The target was a bacterial NifU N-terminal domain-containing protein, from the NIF system of iron-sulfur cluster assembly: MSETELLVKEYSKNPLCNYEMQNPDVTRHEGNFICGDDVTVYLKIQEGKIAEFSYDGNPSTVSLAAASFLSEFLIGTSLDEVLSWNYETFVEKGFEVSPRRRRAAVIALLGVRNAIHAYRNDGIEEDFDDLID

The starting design was a 67-residue minibinder: RSAREERADEIVAEVARRLGERGFSPAEIEKYQIDIRVEVFNTYLDRGSMSDAEIEEIVREIAVLMQ

Predicted structure:
């Protein structure tokens, strides 16, 4: 079993932040919907930073693991920095998946980025191609 | 439902069948249905084809997740 396969199992086994948030500042339902692979992300934002993050929904194993992995470095990060993250950010932190799984790996991040855009009301809406090069 | 989506569903079913041949139970396979769909649909819908070797590669990758 590869190092990445172990990470996927570890992060999906007892997923971090996997719950519906009670009073979020913004939510976003995001997914690869034809596959049935989707989450809703929930954010609280304070002083231009992510104060709280959670998610729920119907994720694949990779999507679940990636959302759990993201939670470890998302909380406390500025909105501008989060908007600079993409699939390569995950790879740099050791979370690399096969090409067929790359959309799954970024569903939660895409949801967070689009939630930030909605929170700012900036008229931007991104898709998978904006995060995967 | 489009013809490509119907064919993708057939490939999903073939992946599931091969997982059964490897000894995974129907309940185990059902638990990973979204994972199978991710692999198949992300390959097939854009290309309109999938080789037997690619199907077998997906079977191997899903089997690793199931272990």

The site on the target comprised a stretch from Asn32 to Asp37, a loop-to-helix turn from Asn58 to Val62, a basic patch of Arg100, Arg101 and Arg103, and the N-terminal helix carrying Glu5 and Lys9. The binder met it mainly with its second and third helices. Every structure and outcome here was computed, and no affinity was measured. Each mutant was compared with the reference, the best design up to that point.

## Isoleucine 34 to alanine

The binder's Ile34, in helix 2, lay against the target's Gly36, Asp37, Asn58 and Ser60. My read on the prediction was a loss in affinity. Alanine reached only Ser60, and some contacts elsewhere lapsed. A methyl group was probably too small to fill the space.

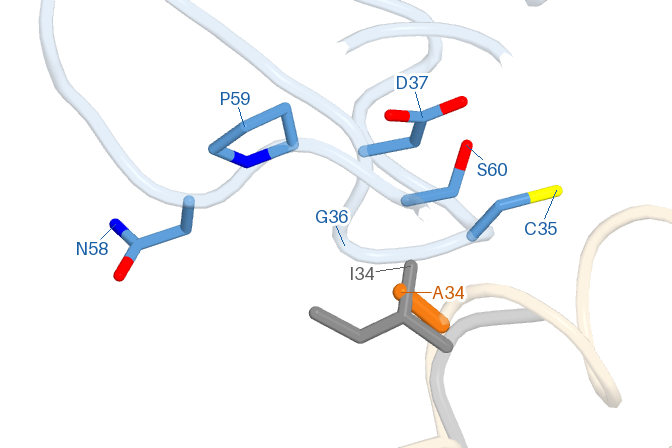
Isoleucine 34 (gray) to alanine (orange), with target Gly36, Asp37, Asn58 and Ser60 in blue. These views use one predicted model apiece and draw its polar contacts as dashes; only those that persist from model to model count as bonds in the text.

## Glutamate 61 to lysine

In helix 3, Glu61 formed a salt bridge with the target's Arg100 and a backbone hydrogen bond to Arg101. All told, the mutant was predicted to bind far more weakly. No reliable pose emerged, plausibly because the arginines repelled the lysine.

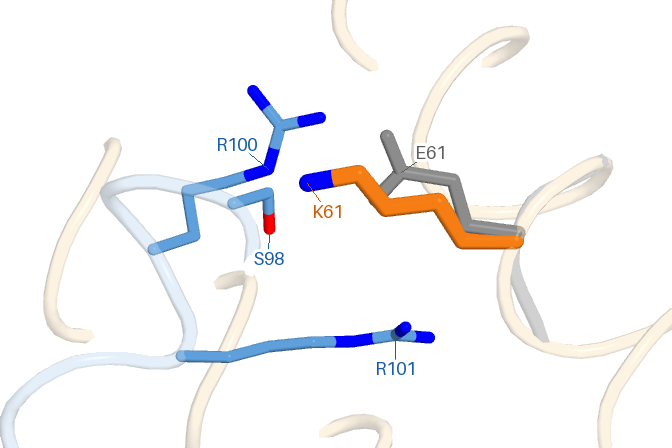
Glutamate 61 to lysine, overlaid on the earlier pose, near target Arg100 and Arg101.

## Glutamate 39 to tyrosine

Glu39, in helix 2, bridged to both Arg100 and Arg101 of the target. Here the modelled binding was much worse. The mutant could not be placed with confidence; a bulky, neutral ring presumably could not replace the carboxylate.

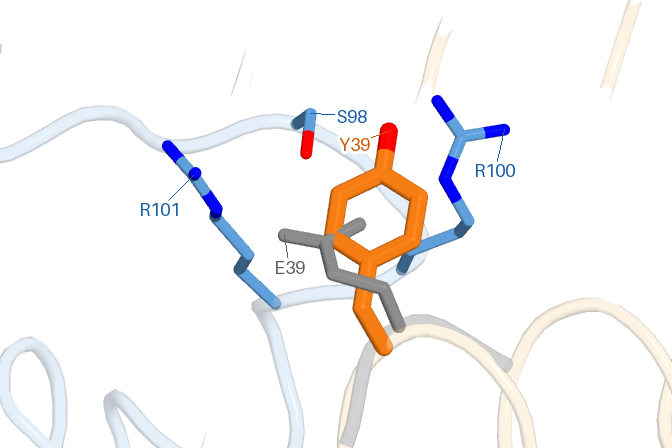
Glutamate 39 to tyrosine, overlaid on the earlier pose, near target Arg100 and Arg101.

## Asparagine 42 to aspartate

Asn42, in helix 2, hydrogen-bonded to the target's Asn32 and the backbone of Arg100. I read the prediction as a gain in affinity, and this mutant became the reference. Aspartate gave up those bonds and rested against Arg100, which gained a hydrogen bond from the binder's Thr43 but lost its bridge to Glu39. Extra negative charge beside the basic patch was the likely benefit.

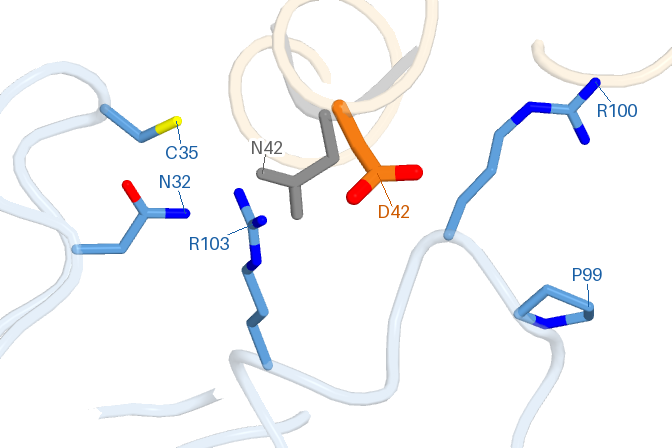
Asparagine 42 to aspartate, with target Asn32, Arg100 and Arg103.

## Leucine 45 to methionine

Leu45, in helix 2, only grazed the target's Ile34. Overall, the mutant was expected to bind no differently. Methionine made equally little contact, suggesting a peripheral position.

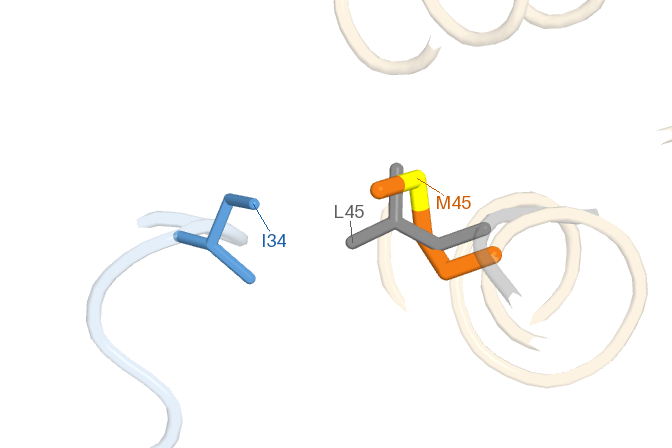
Leucine 45 to methionine, beside target Ile34.

## Glutamate 54 to lysine

Glu54, in helix 3, was just within reach of the target's Arg100. This mutant was computed to bind worse. Lysine brought a positive charge close to Arg100, which lost its bond to the binder's Thr43, although the Glu39 bridge returned. Repulsion probably mattered even without tight packing.

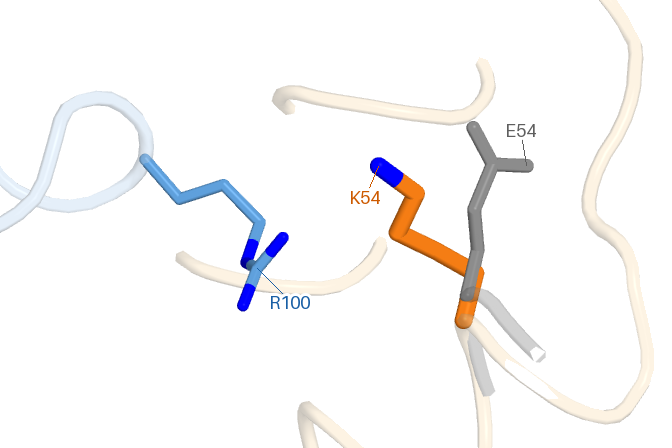
Glutamate 54 to lysine, beside target Arg100.

## Aspartate 35 to threonine

Asp35, in helix 2, sat against the target's Ser60 and Thr61, hydrogen-bonding to Thr61 through both side chain and backbone. The prediction pointed to a large loss in affinity. The binder took a different pose, with threonine against the target's Glu96 and bonded to its backbone. The aspartate's bonds had apparently helped fix the orientation.

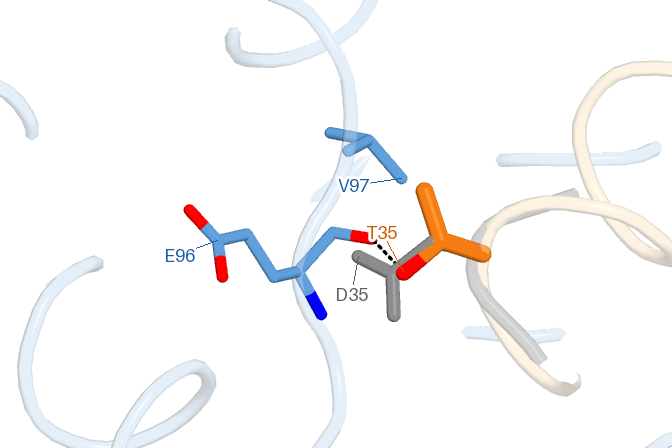
Aspartate 35 to threonine, with the old binder overlaid on the new pose, near target Glu96 and Val97.

## Valine 64 to glutamate

Val64, in helix 3, leaned on the target's Glu5. On balance, predicted binding was no different. Glutamate kept the contact despite the like charges, perhaps because solvent screened them.

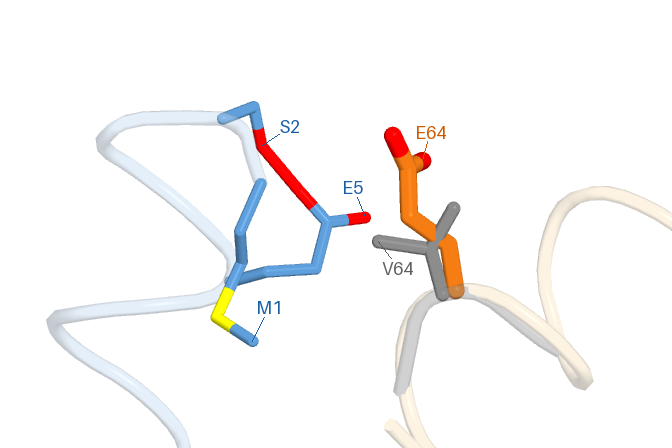
Valine 64 to glutamate, near target Met1, Ser2 and Glu5.

## Glutamate 39 to arginine

In the reference, Glu39 touched the target's Arg100 and Arg101 and bridged to the latter. The mutant bound much worse in the model. Arginine set like charge against Arg101, and the binder's Glu57 and Ile58 lost hold of Arg100. A new bridge from Asp42 to Arg101 evidently could not offset the charge reversal.

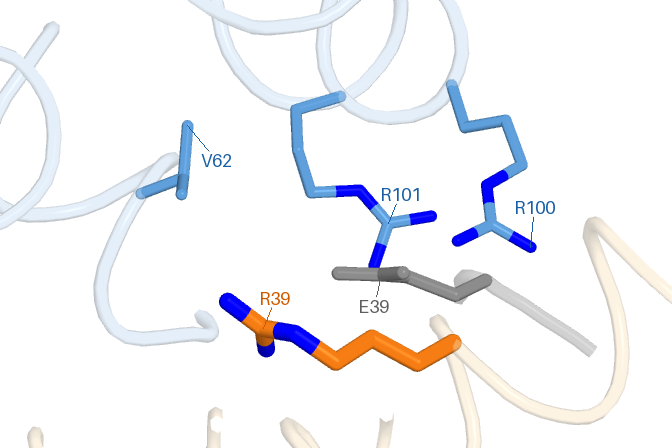
Glutamate 39 to arginine, with target Val62, Arg100 and Arg101.

## Glutamate 61 to valine

Glu61 still held the target's Arg100 by charge and Arg101 through the backbone. My read was a predicted loss in affinity. Valine merely brushed those arginines and Glu5, and contacts around Arg100 rearranged. Removing the charge seemed costly, though less so than reversing it with lysine.

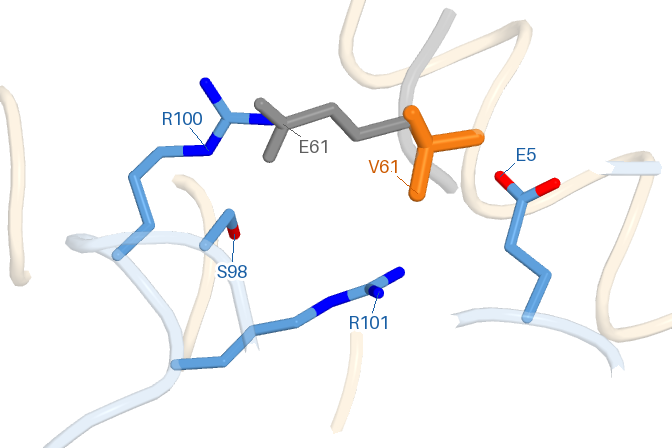
Glutamate 61 to valine, with target Glu5, Arg100 and Arg101.

## Glutamine 67 to lysine

The binder's C-terminal Gln67 made only glancing contact with the target's Lys9. All told, the mutant was predicted to bind no differently. It made a backbone hydrogen bond to Lys9, apparently worth little at a free chain end.

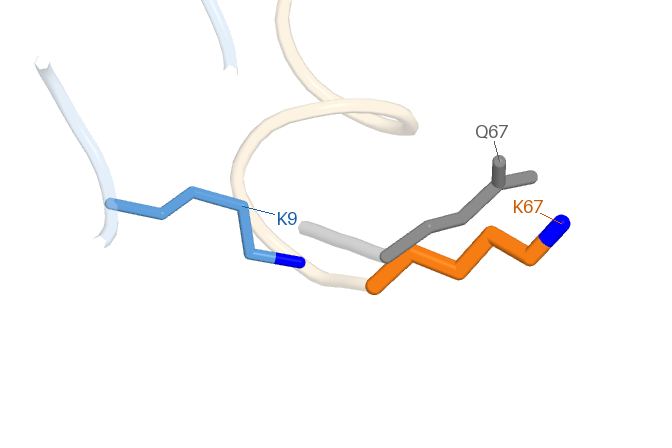
Glutamine 67 to lysine, beside target Lys9.

## Glutamate 39 to histidine

Glu39 lay against the target's Arg100 and was paired with Arg101. Modelled binding came out far worse. Histidine touched both arginines but made no salt bridge, and the binder's Glu61 lost its backbone bond to Arg101. Together with tyrosine and arginine, this argued that the position needed negative charge.

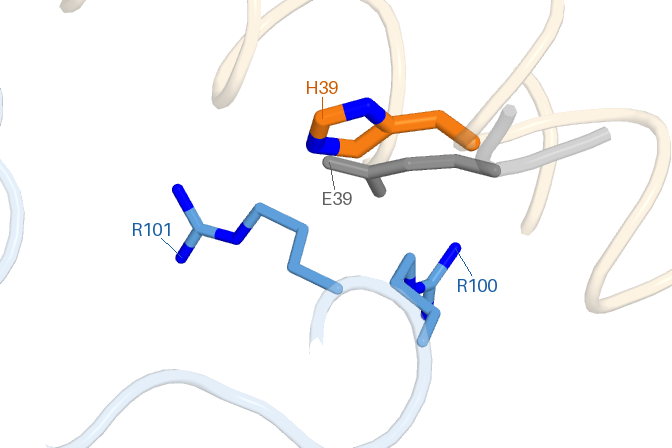
Glutamate 39 to histidine, with target Arg100 and Arg101.

## Aspartate 35 to glutamate

Asp35 nestled against the target's Ser60 and Thr61, hydrogen-bonded to the latter. I read the prediction as a large drop in affinity. Glutamate kept the bond to the Thr61 backbone and bridged to Arg101, but lost the side-chain bond and the close packing. Given the threonine result, both length and a carboxylate seemed to matter.

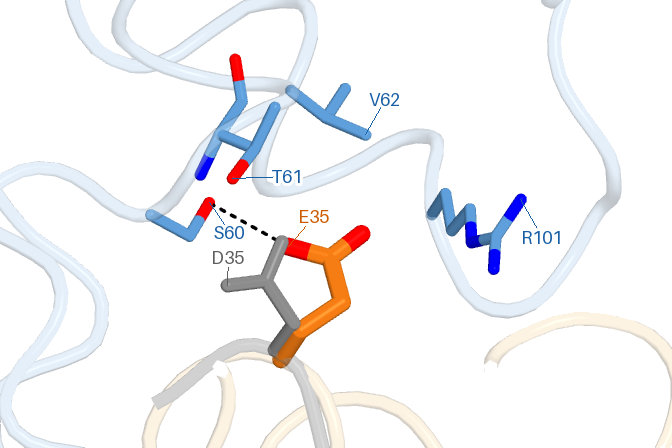
Aspartate 35 to glutamate, with target Ser60, Thr61 and Arg101.

## Glutamine 67 to tryptophan

Gln67 sat at the fringe of the interface, near the target's Lys9. Overall, the mutant was expected to bind no differently. The large ring scarcely reached Lys9 either, suggesting there was little here to grip.

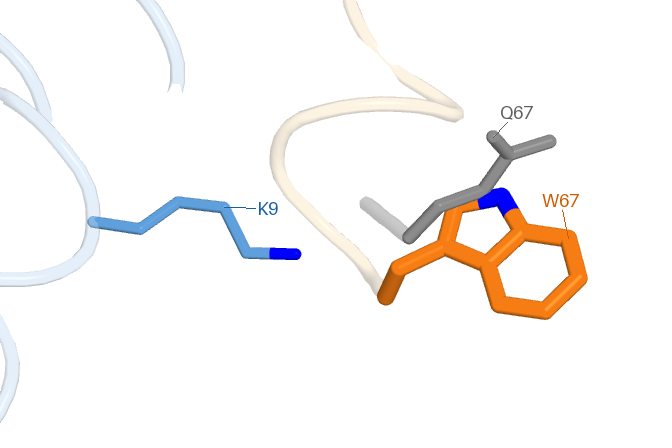
Glutamine 67 to tryptophan, beside target Lys9.

## Valine 38 to proline

Val38, within helix 2, rested on the target's Cys35 and Asp37. This mutant was computed to bind much worse. No dependable pose was found. Proline lacks the amide hydrogen a helix needs, and probably distorted the main binding helix.

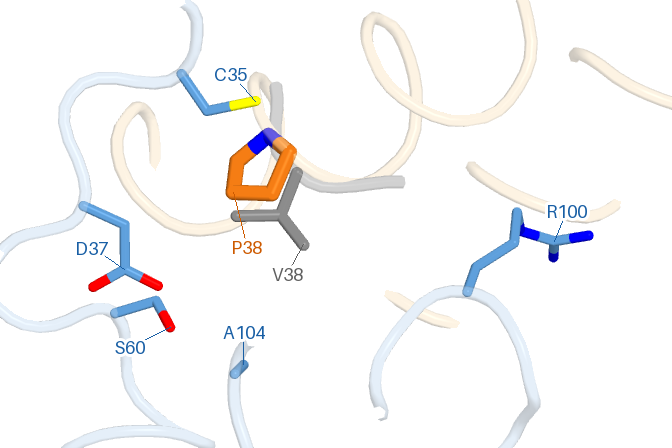
Valine 38 to proline, near target Cys35, Asp37 and Ser60.

## Tyrosine 32 to leucine

Tyr32, in helix 2, lightly touched the target's Thr61. The prediction indicated a loss in affinity. Leucine touched Thr61 just as lightly, so the contacts did not explain the difference.

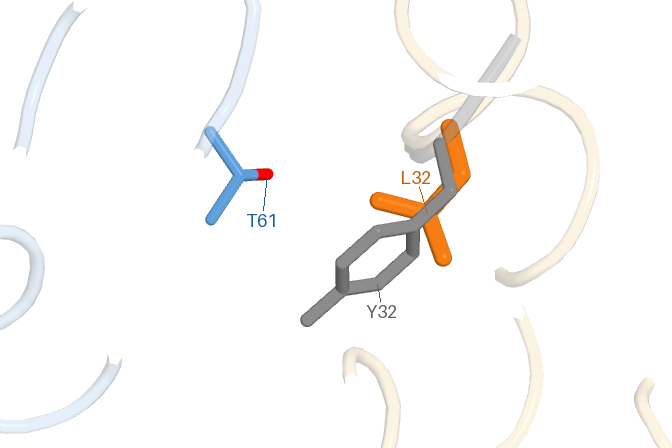
Tyrosine 32 to leucine, beside target Thr61.

## Phenylalanine 41 to methionine

Phe41, in helix 2, covered the target's Ile34 and Cys35. All told, the mutant was predicted to bind more strongly, and it became the reference, with Asp42 carried along. Methionine kept both contacts. The binder's Glu39 regained its bridge to the target's Arg100 and Asp42 bonded to Asn32, while some packing elsewhere was lost. The flexible side chain may have let the polar neighbours settle better.

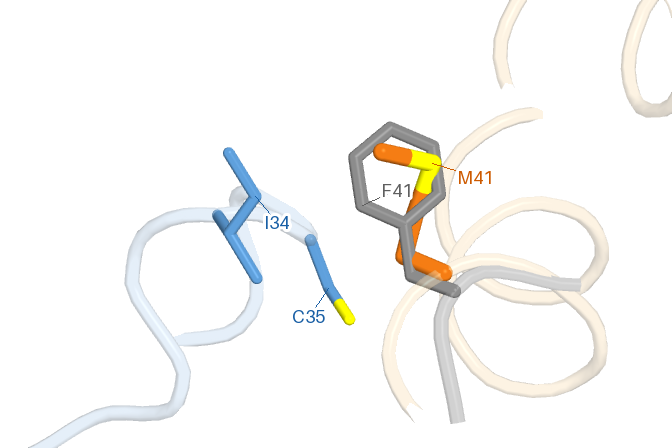
Phenylalanine 41 to methionine, with target Ile34 and Cys35.

## Arginine 37 to glutamine

Arg37, in helix 2, hydrogen-bonded to the backbone of the target's Ile34 and lay along Cys35. Here the modelled binding was far worse. Glutamine kept the Cys35 contact but lost the bond, and the binder's Leu65 left the target's Arg101. The shorter, neutral side chain probably could not reach the backbone carbonyl.

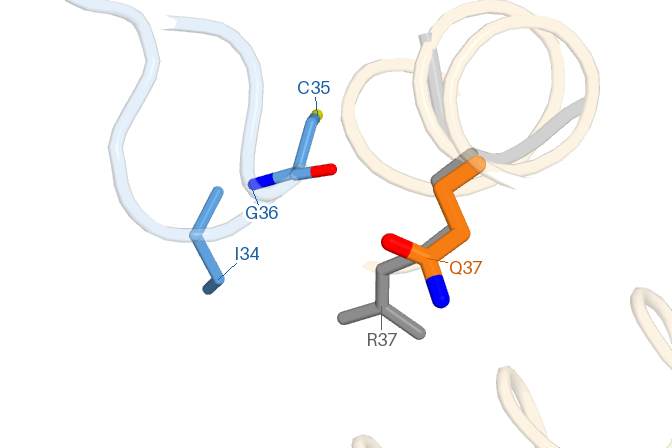
Arginine 37 to glutamine, with target Ile34, Cys35 and Gly36.

## Aspartate 42 to serine

By now Asp42 hydrogen-bonded to the target's Asn32 and bridged to Arg103. My read was a predicted loss in affinity. Serine traded both for a bond to the Arg100 backbone, and the binder's Met41 slipped off the target's Ile34. As with asparagine, a neutral side chain seemed a poorer match for this basic patch.

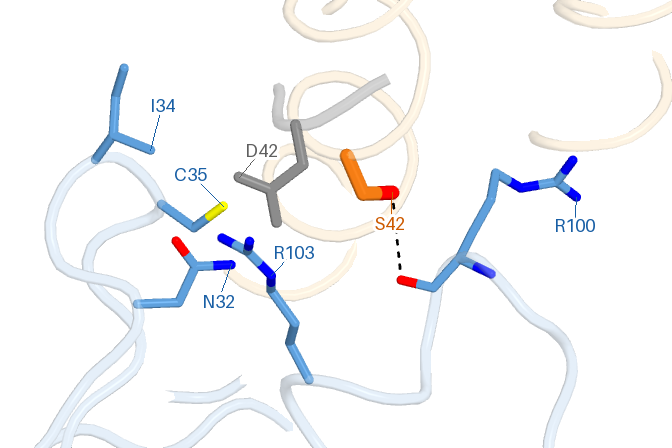
Aspartate 42 to serine, with target Asn32, Arg100 and Arg103.

## What the target wanted

The best design carried two edits, asparagine 42 to aspartate and phenylalanine 41 to methionine. It had a confidently modelled interface and was predicted to bind better than the start: RSAREERADEIVAEVARRLGERGFSPAEIEKYQIDIRVEVMDTYLDRGSMSDAEIEEIVREIAVLMQ

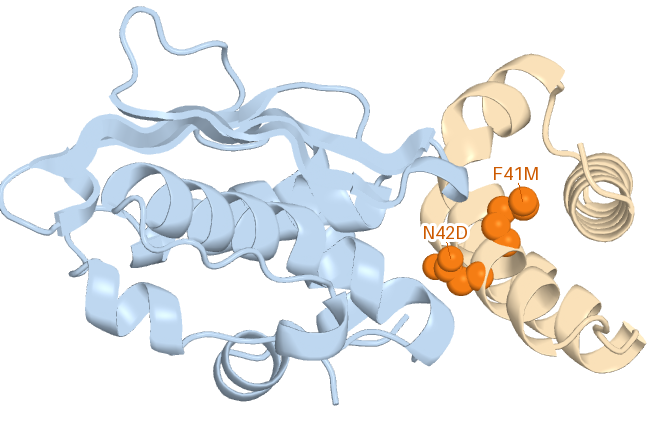
The final complex, with the target pale blue, the binder pale orange and the changed side chains as orange spheres.

The predictions favored an acidic face against the target's Arg100, Arg101 and Arg103, supplied by the binder's Glu39, Asp42 and Glu61, with Glu54 nearby. Glu57 also bridged to Arg100 but was never varied. They favored a short carboxylate, Asp35, at the target's Thr61, and a long donor, Arg37, at the backbone of the target's Ile34.

For packing, they preferred isoleucine to alanine at binder position 34, and methionine to phenylalanine at 41, over the target's Ile34 and Cys35. Tyrosine beat leucine at 32, for unclear reasons. Positions 45, 64 and 67 tolerated the edits tried, without gain. The changes to avoid, by these predictions, were positive charges or lost carboxylates facing the arginines, a longer or neutral side chain at 35, a shorter neutral one at 37, and proline in place of Val38 in the binding helix.